Reshaping a minibinder against a Panacea domain protein

The starting design is a 65-residue minibinder with three helices, set against the antitoxin SocA-like Panacea domain-containing protein of Psittacicella hinzii. Every structure and binding outcome here comes from computational prediction, and none has been measured.

Target sequence, possibly one domain of the protein: MEEKYVFNDIDTLVTYLHSLQSNMSALQLQKSLYFLYALYVGMYYNSTQIAELGGEFYPDELFKADFEAWMYGPVIKEVLFKFQSNPNFYQDNLESPEYKTFISELTQKTYGKHVLKFVKDVFKDIVAKSDFMLVERSKKDPAWQKAFKAEDKTMSNELIIKQYLKIFRKS

Starting binder: MDDEDPNDTEEQREYKRQLRMFRRFLDQALLEDPEVRRRAASPEGRISDDDFYRDVGLPPPYGRR

Predicted complex (target, then binder):
């Protein structure tokens, strides 16, 4: 069975981002998770058809995303809460056997090396932008706009995928 | 930008192209709205952790400081 998610635990991805920049603000973290997820699906979603034609296989999504639409853009509340309530978690998790084993196993997969490079490259571009730019770009996305107006703030992953495939996937 | 390496595979060239598109995509709000440009260039354009947490209904980490 093919892997649906590159990161089966979002804490692993956040730990990896922490290893790249240990002083992220809460906003930088949340916008990074959003744009990493959205760009990843735009580039790699449904790669099984591409792999059948001789291309590289990639899991459909970077992680299981649970975004809500708030005034400062998309947010994963579980991550936001943990980031505040346990500020040492990610620093400590860098040393955990579970984290180290996952990263090691991921680097043994061809797509895993490519995805880690993707995360590093894209994260660097994201955190180079001001908070206000990241927020305003995210609020232009239809998935955010629709959910922000609704009583249920949950953003549609299908709508994120559809939008970013249209923008970033070649015809 | 001339990041092109003549030894790049077709997949590597597409990846680099997509990253260039993404960088422009992030900048779109600046290009379309002068107020966004002004706010993005200002120190007041930063969003405090207090305001960010308060927006989603969580207690701010330093809300009493």
């Amino acid at each position: 069975m093919e892997e649906k998610y590159v990161f089966n635990d979002i804490d692993t991805l956040v730990t990896y981002l922490h290893s790249l920049q240990s002083n992220m603000s809460a906003l930088q973290l949340q916008k990074s998770l959003y744009f990493l997820y959205a760009l990843y699906v735009g580039m790699y979603y449904n790669s099984t058809q591409i792999a059948e034609l001789g291309g590289e296989f990639y899991p459909d999504e970077l992680f299981k995303a649970d975004f809500e639409a708030w005034m400062y853009g998309p947010v994963i509340k579980e991550v936001l809460f943990k980031f505040q309530s346990n500020p040492n978690f990610y620093q400590d998790n860098l040393e955990s056997p579970e984290y180290k084993t996952f990263i090691s196993e991921l680097t043994q997969k061809t797509y895993g090396k490519h995805v880690l490079k993707f995360v590093k490259d894209v994260f660097k571009d994201i955190v180079a932008k001001s908070d206000f730019m990241l927020v305003e770009r995210s609020k232009k996305d239809p998935a955010w706009q629709k959910a922000f107006k609704a009583e249920d703030k949950t953003m549609s992953n299908e709508l994120i995928i559809k939008q970013y495939l249209k923008i970033f996937r070649k015809s | 930008m001339d990041d092109e390496d003549p030894n790049d595979t077709e997949e590597q060239r597409e990846y680099k192209r997509q990253l260039r598109m993404f960088r422009r995509f992030l900048d779109q709000a600046l290009l379309e709205d002068p107020e966004v440009r002004r706010r993005a260039a200002s120190p007041e354009g930063r969003i405090s952790d207090d305001d960010f947490y308060r927006d989603v209904g969580l207690p701010p980490p330093y809300g009493r400081r």

The binder's first helix lays F22, F25 and L26 on a largely hydrophobic surface that includes target F35, I126 and F168, with salt bridges alongside. Its second helix covers target F132, its third sits against target A26, Y72 and L80, and its tail passes target Q84. Below, substituted residues are always the binder's, and their contact partners are the target's. Each variant is built on, and compared with, the best design so far, the incumbent.

We begin in the first helix with L19S, F22D, R23N and E32S. L19 touches target D121, F22 nestles among F35, L39, V122, I126 and F168, and R23 and E32 pair with D125 and K140. The binder bearing these substitutions is predicted to engage far less tightly. No reliable pose emerges. Burying a carboxylate in the phenylalanine's hydrophobic pocket is a likely contributor.

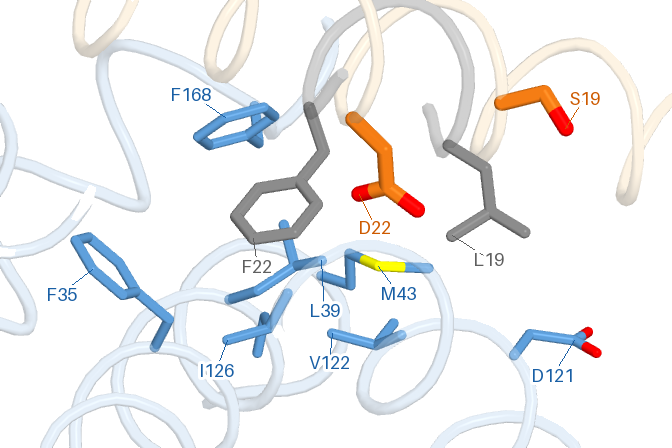
F22D and L19S on the incumbent's pose, with old side chains gray, new ones orange, and target residues including F35, D121 and F168 blue. Throughout, dashed lines are the polar contacts of just the one model drawn; some don't hold up in repeat predictions, and the text doesn't count them.

Next come F25L, A29L, L30E and P61S. F25 rests on target R137, Y164, I167 and F168, A29 grazes E136 and K140, L30 meets M133, and P61 meets Q84. In this mutant, modelled binding is roughly preserved, and the incumbent stays. L25 loses I167 while L29 gains packing on E136, R137 and K140, so the effects may cancel.

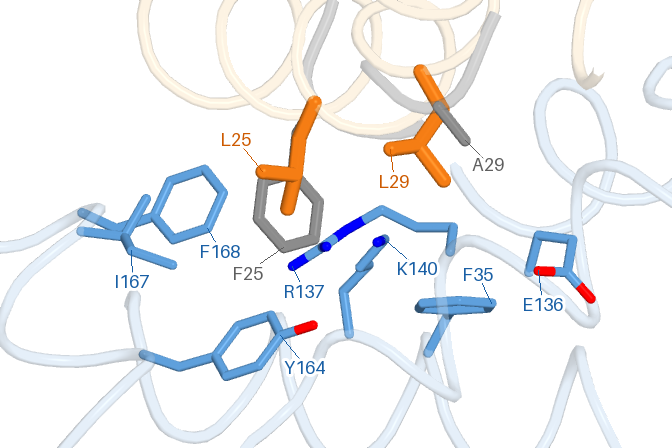
F25L and A29L beside target R137, K140 and F168.

The binder is altered by L19D, F25L, D27L and R39H, where the old residues contact target D121, the F168 patch, K129 and F132, respectively. Its predicted grip is greatly loosened. The pose shifts, taking D19 to Y44 and H114 and leaving L25 without a steady partner. Since F25L was tolerated before, suspicion falls on placing an acid near D121 and removing the K129 salt bridge.

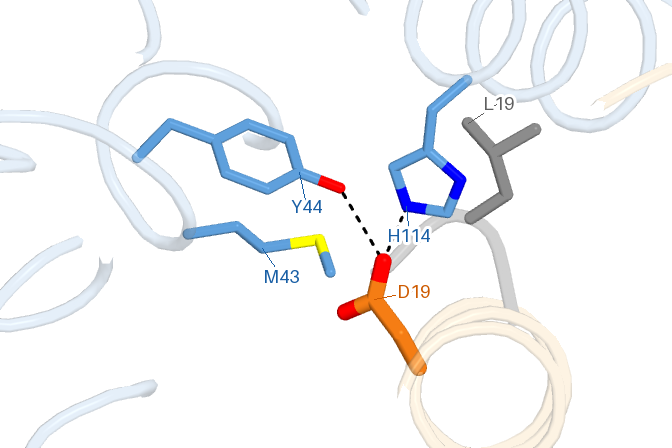
L19D with target M43, Y44 and H114, the old binder overlaid on the new pose.

Another variant combines L26M, L30I and D49A. L26 lies against target F35, I126 and K129, L30 against M133, and D49 skims S25, A26 and L27. The computed outcome for binding is essentially no change. M26 reaches F35 and R137, I30 keeps M133, and A49 has no lasting contact. Similar hydrophobic side chains seem acceptable at 26 and 30.

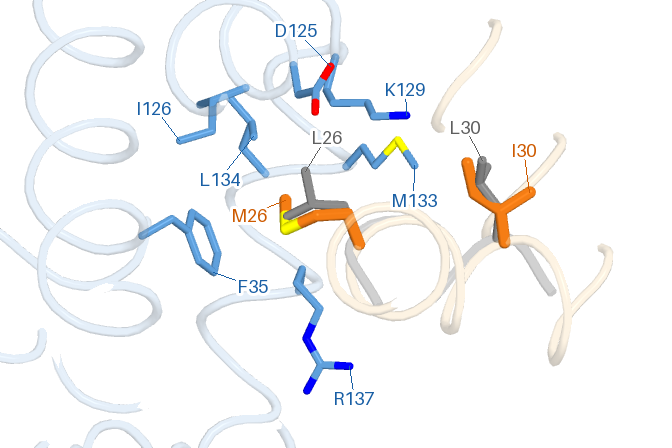
L26M and L30I near target F35, M133 and R137.

Now consider R23Y, L26A and P59A. R23 pairs with target D125, L26 covers F35 and I126, and the P59 backbone hydrogen-bonds to Q84. After these substitutions, the binder is expected to show a large loss in affinity. It cannot be placed with confidence, plausibly because a salt bridge and neighbouring hydrophobic bulk disappear together.

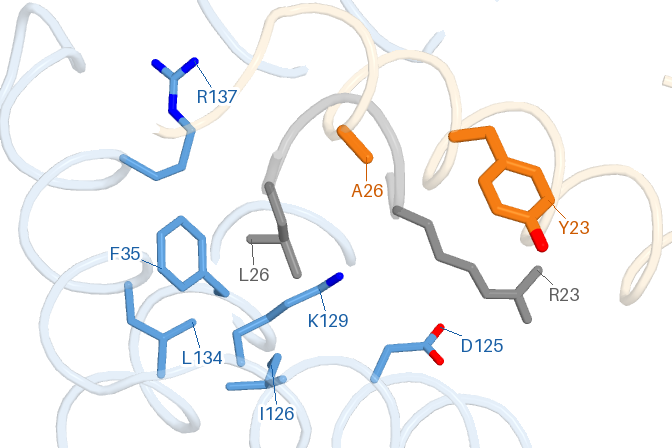
L26A and R23Y on the incumbent's pose, with target F35, D125 and I126.

F22V, A40V, D51H and L58F change the pocket phenylalanine, a light contact near target M133, and residues resting on Y72 and on L80 and F81. Judged against the incumbent, they confer diminished predicted binding. V22 touches L39, F118 and V122 but misses F35, I126 and F168, suggesting an underfilled pocket. V40 and H51 make only glancing contacts, and F58 turns to W70 and Q84.

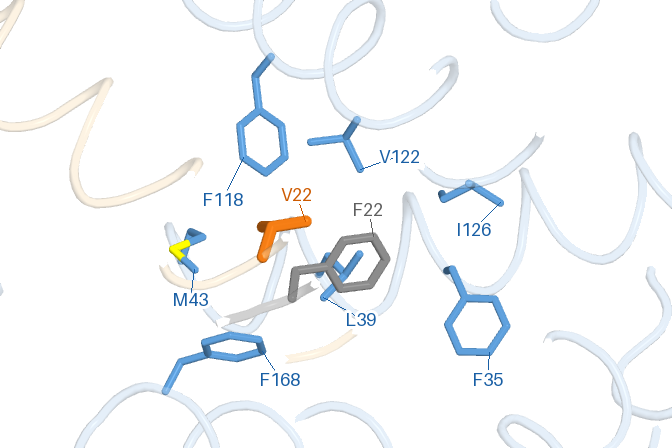
F22V among target F35, L39, V122 and F168.

Take Y15F, D27I, Y53D and P61G. Y15 hydrogen-bonds to target D121, D27 pairs with K129, Y53 lies on A26 and bonds to the L80 and Q84 backbone, and P61 touches Q84. The binder bearing this set is modelled to engage far less tightly. No dependable pose is found, perhaps because the first and third helices both lose anchors.

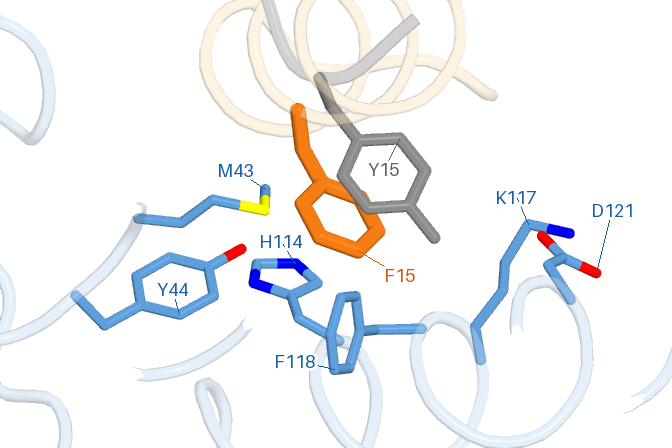
Y15F beside target M43, F118 and D121.

The following variant carries Q18D, L19A, L26Q and F52Y. The first three positions touch target M43, D121 and F35, respectively, while F52 sits among A26, L27, Q30, Y72, V75 and L80. Predicted binding of this mutant is sharply diminished. There is no trustworthy pose to inspect, but the first helix's contact face may have become too polar and sparse.

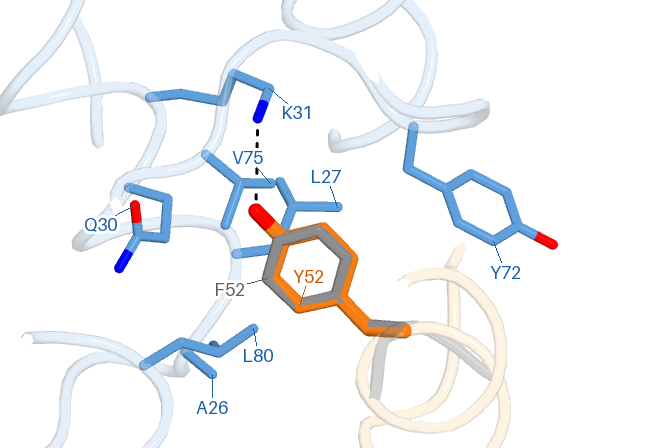
F52Y with target A26, L27, Y72 and L80.

The binder is next altered by E11K, L26Q and L30Y. E11 hydrogen-bonds to target Y58, and the leucines lie on F35 and M133. Its computed grip stays about as it was. K11 adds a salt bridge to E56, Y30 keeps M133, and Q26 retains only F35. L26Q can evidently be accommodated, so it probably does not explain the previous loss alone.

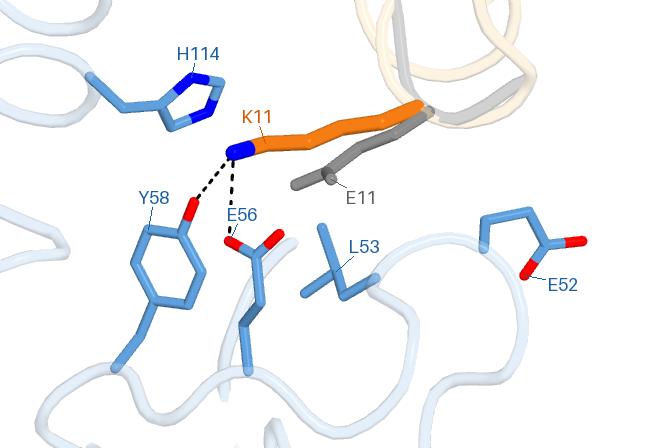
E11K near target E56, Y58 and H114.

We turn to Q18N, R46K and V56H. Q18 contacts target M43 and the F168 backbone, R46 brushes D131, and V56 leans on W70, V75 and L80. The predicted outcome for binding is an improvement, and all three pass into the new incumbent. N18 keeps M43, K46 remains peripheral, and H56 lies against W70 and Y72, hydrogen-bonding to the Y72 backbone. A polar ring may suit this aromatic edge, though its effect is not isolated.

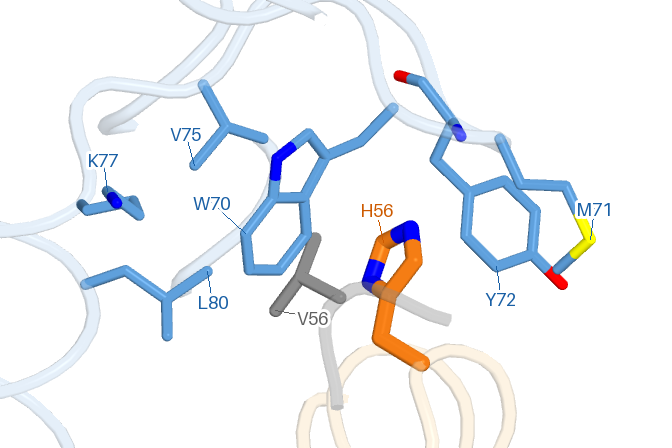
V56H beside target W70, Y72 and V75.

Next are Q12R, Q28N, D55E and H56V. Q12 grazes target E52, Q28 hydrogen-bonds to R137, D55 contacts M71 and Y72, and H56 meets W70 and Y72. After these substitutions, a loss in affinity is expected. V56 recovers its former contacts, E55 keeps its partners, R12 skims K117, and N28 scarcely reaches R137. This fits a benefit from histidine, although the lost R137 bond could also count.

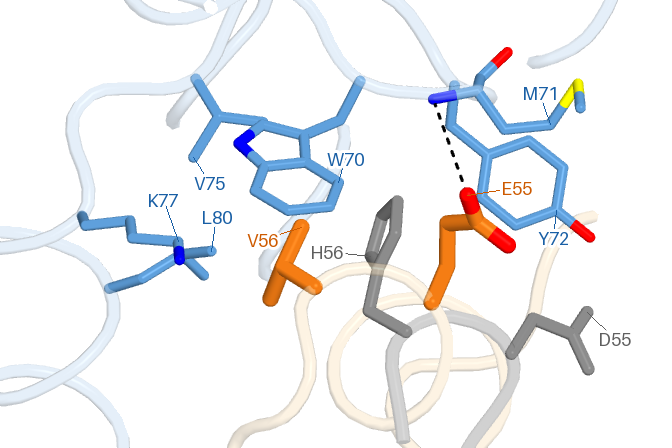
H56V and D55E with target W70, M71 and Y72.

E11K, Y62L and R64I affect the two ends. E11 now only skirts target E52 and its neighbours, Y62 touches P87, and R64 touches F83 and P87. Judged against the incumbent, they confer no clear change in modelled binding. K11 again pairs with E56, L62 keeps a backbone bond to Q84, and I64 disengages. These peripheral exchanges appear to net little.

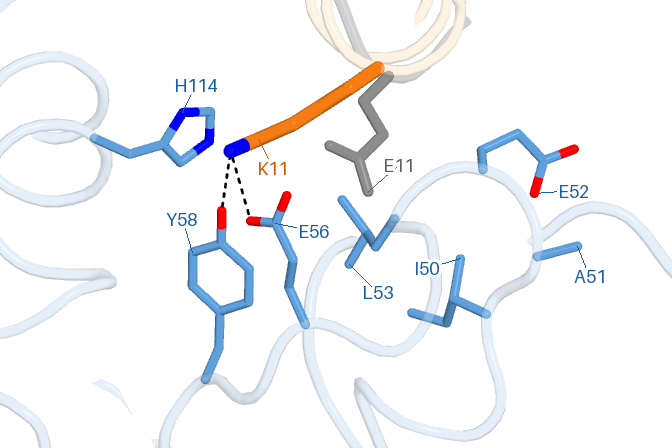
E11K among target L53, E56 and Y58.

Consider R24V, L30G, D51Q and F52Y. R24 has no stable partner, L30 touches target M133, D51 grazes Y72, and F52 occupies the site between L27, Y72 and L80. The binder bearing these four is predicted to engage more tightly and becomes the incumbent. Q51 hydrogen-bonds to Y72, Y52 keeps most of the ring's packing, and V24 stays free. G30 largely releases M133, which binder V36 and A40 now contact. The new bond or a better seated second helix could be responsible.

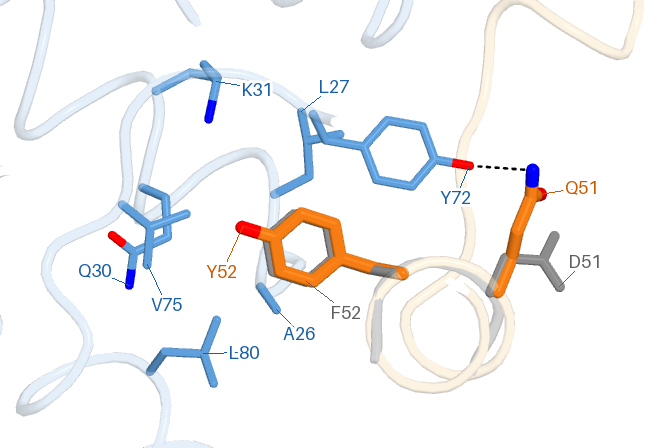
F52Y and D51Q near target L27, Y72 and L80.

Another variant carries E14M, M21Q, A40L and K46D. E14 brushes target F168, M21 rests on it, A40 meets M133, and K46 skims D131. For this mutant, computed binding is diminished. M14 loses contact, Q21 bonds to the I167 backbone, and L40 adds F132. D46 gains backbone partners but sits near the negative D131, and that repulsion may outweigh the added contacts.

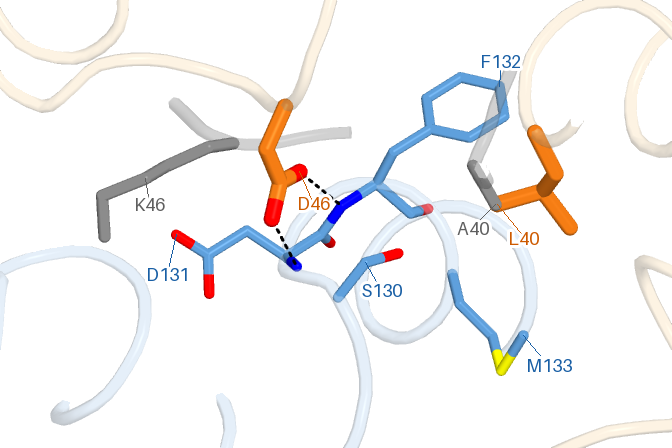
K46D and A40L beside target D131, F132 and M133.

The binder is then altered by D2F, E10P and Y62P. Of the old residues, only Y62 has a steady contact, a backbone bond to target Q84. The predicted grip remains much the same. P62 trades that bond for packing on P87, and F2 finds D121, again suggesting adaptable ends.

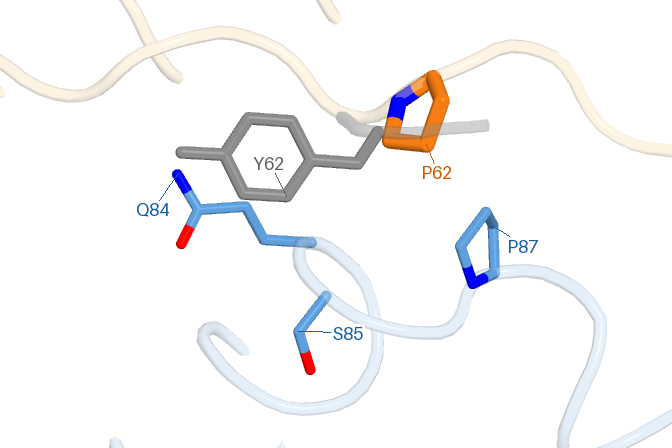
Y62P with target Q84, S85 and P87.

Now take L19I, F25I, I47T and R64Q. L19 touches target D121, F25 covers the patch around Y164, I47 lies on L27, Y72 and D131, and R64 is free. The outcome for modelled binding is a steep decline. The pose shifts, I25 loses Y164, and I19 and T47 hardly make contact. Beta-branched residues may fit the first helix poorly, while threonine offers the loop less hydrophobic surface.

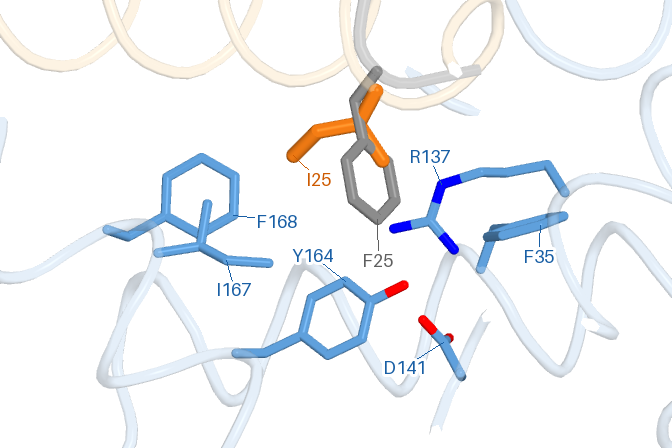
F25I among target R137, Y164, I167 and F168.

Next come E14K, V36K and R64K. E14 grazes target F168, V36 sits on F132, M133 and E136, and R64 is unengaged. After these substitutions, the binder is expected to lose a great deal of affinity. K14 meets E52, and K36 gives up M133 but forms a salt bridge with E136. Partly burying a lysine may be costly, but the contacts do not explain so large a drop.

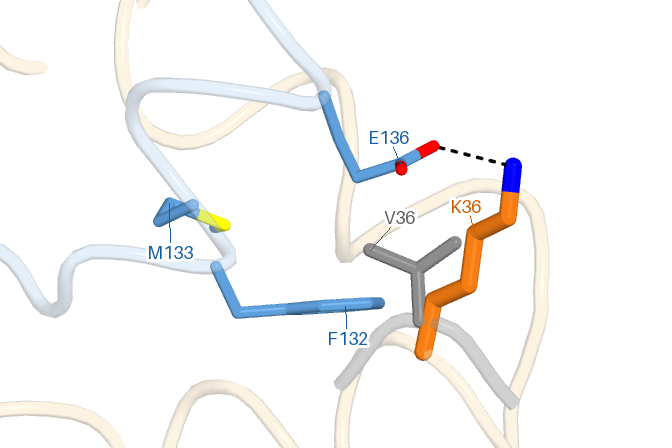
V36K against target F132, M133 and E136.

Consider L26V, D49E, Y52F and L58I. L26 touches target F35, I126 and K129, D49 touches S25 and A26, Y52 fills its site by Y72, and L58 meets F81. Judged against the incumbent, the set confers much weaker predicted binding. E49 and F52 keep the same partners, and I58 adds W70 and Q84. V26 loses F35 and I126, making this short, branched residue a suspect, although the missing hydroxyl at 52 may matter too.

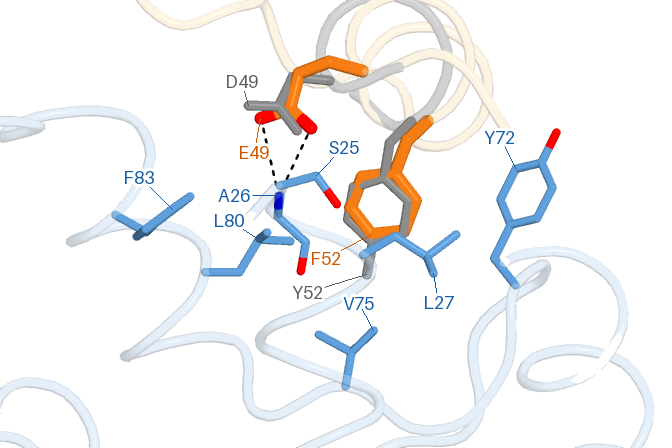
Y52F and D49E near target S25, A26 and Y72.

E11D, K46G and L58G shorten residues that hydrogen-bond to target Y58, brush D131 and rest on F81, respectively. The binder bearing them is predicted to engage less tightly. D11 loses its bond, G58 has no steady partner, and the backbone bonds of binder G45 and P59 vanish. The glycines may leave both loops too flexible.

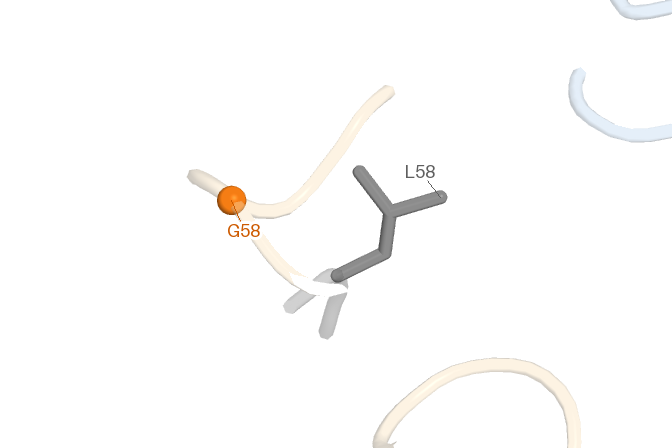
L58G, with the old binder overlaid on the new pose.

The best design overall therefore carries Q18N, R24V, L30G, R46K, D51Q, F52Y and V56H. It is predicted to bind far better than the start, with a confidently modelled interface.

Final binder: MDDEDPNDTEEQREYKRNLRMFRVFLDQAGLEDPEVRRRAASPEGKISDDQYYRDHGLPPPYGRR

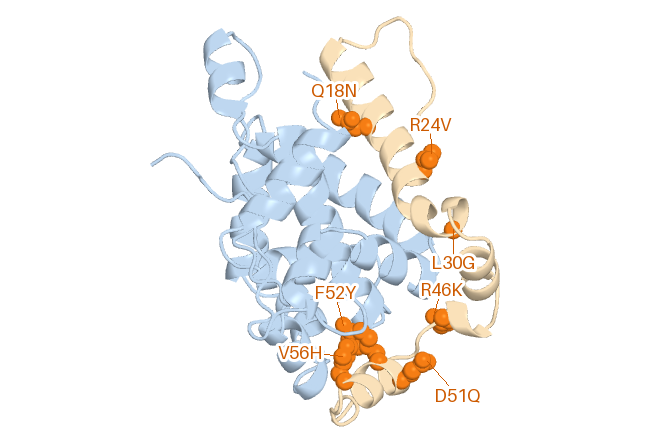
The final complex, with the target pale blue, the binder pale orange, and side chains that differ from the start as orange spheres.

Because substitutions came in groups, the lessons for single positions are inferences. The predictions favor a first helix with a large aromatic at 22, a substantial hydrophobic residue at 25, leucine at 19, and enough reach at 26 to meet target F35. Around this core, binder Y15, R23 and D27 supply polar partners for target D121, D125 and K129. The middle of the binder seems best served by nonpolar V36 and I47.

In the third helix, the predictions favor tyrosines at 52 and 53, flanked by glutamine at 51 and histidine at 56 facing target Y72. Position 30 and the chain ends accept considerable variety. They disfavor charge in the hydrophobic patches, acids beside target D121 or D131, small residues at 22 or 26, and glycine at loop positions 46 and 58.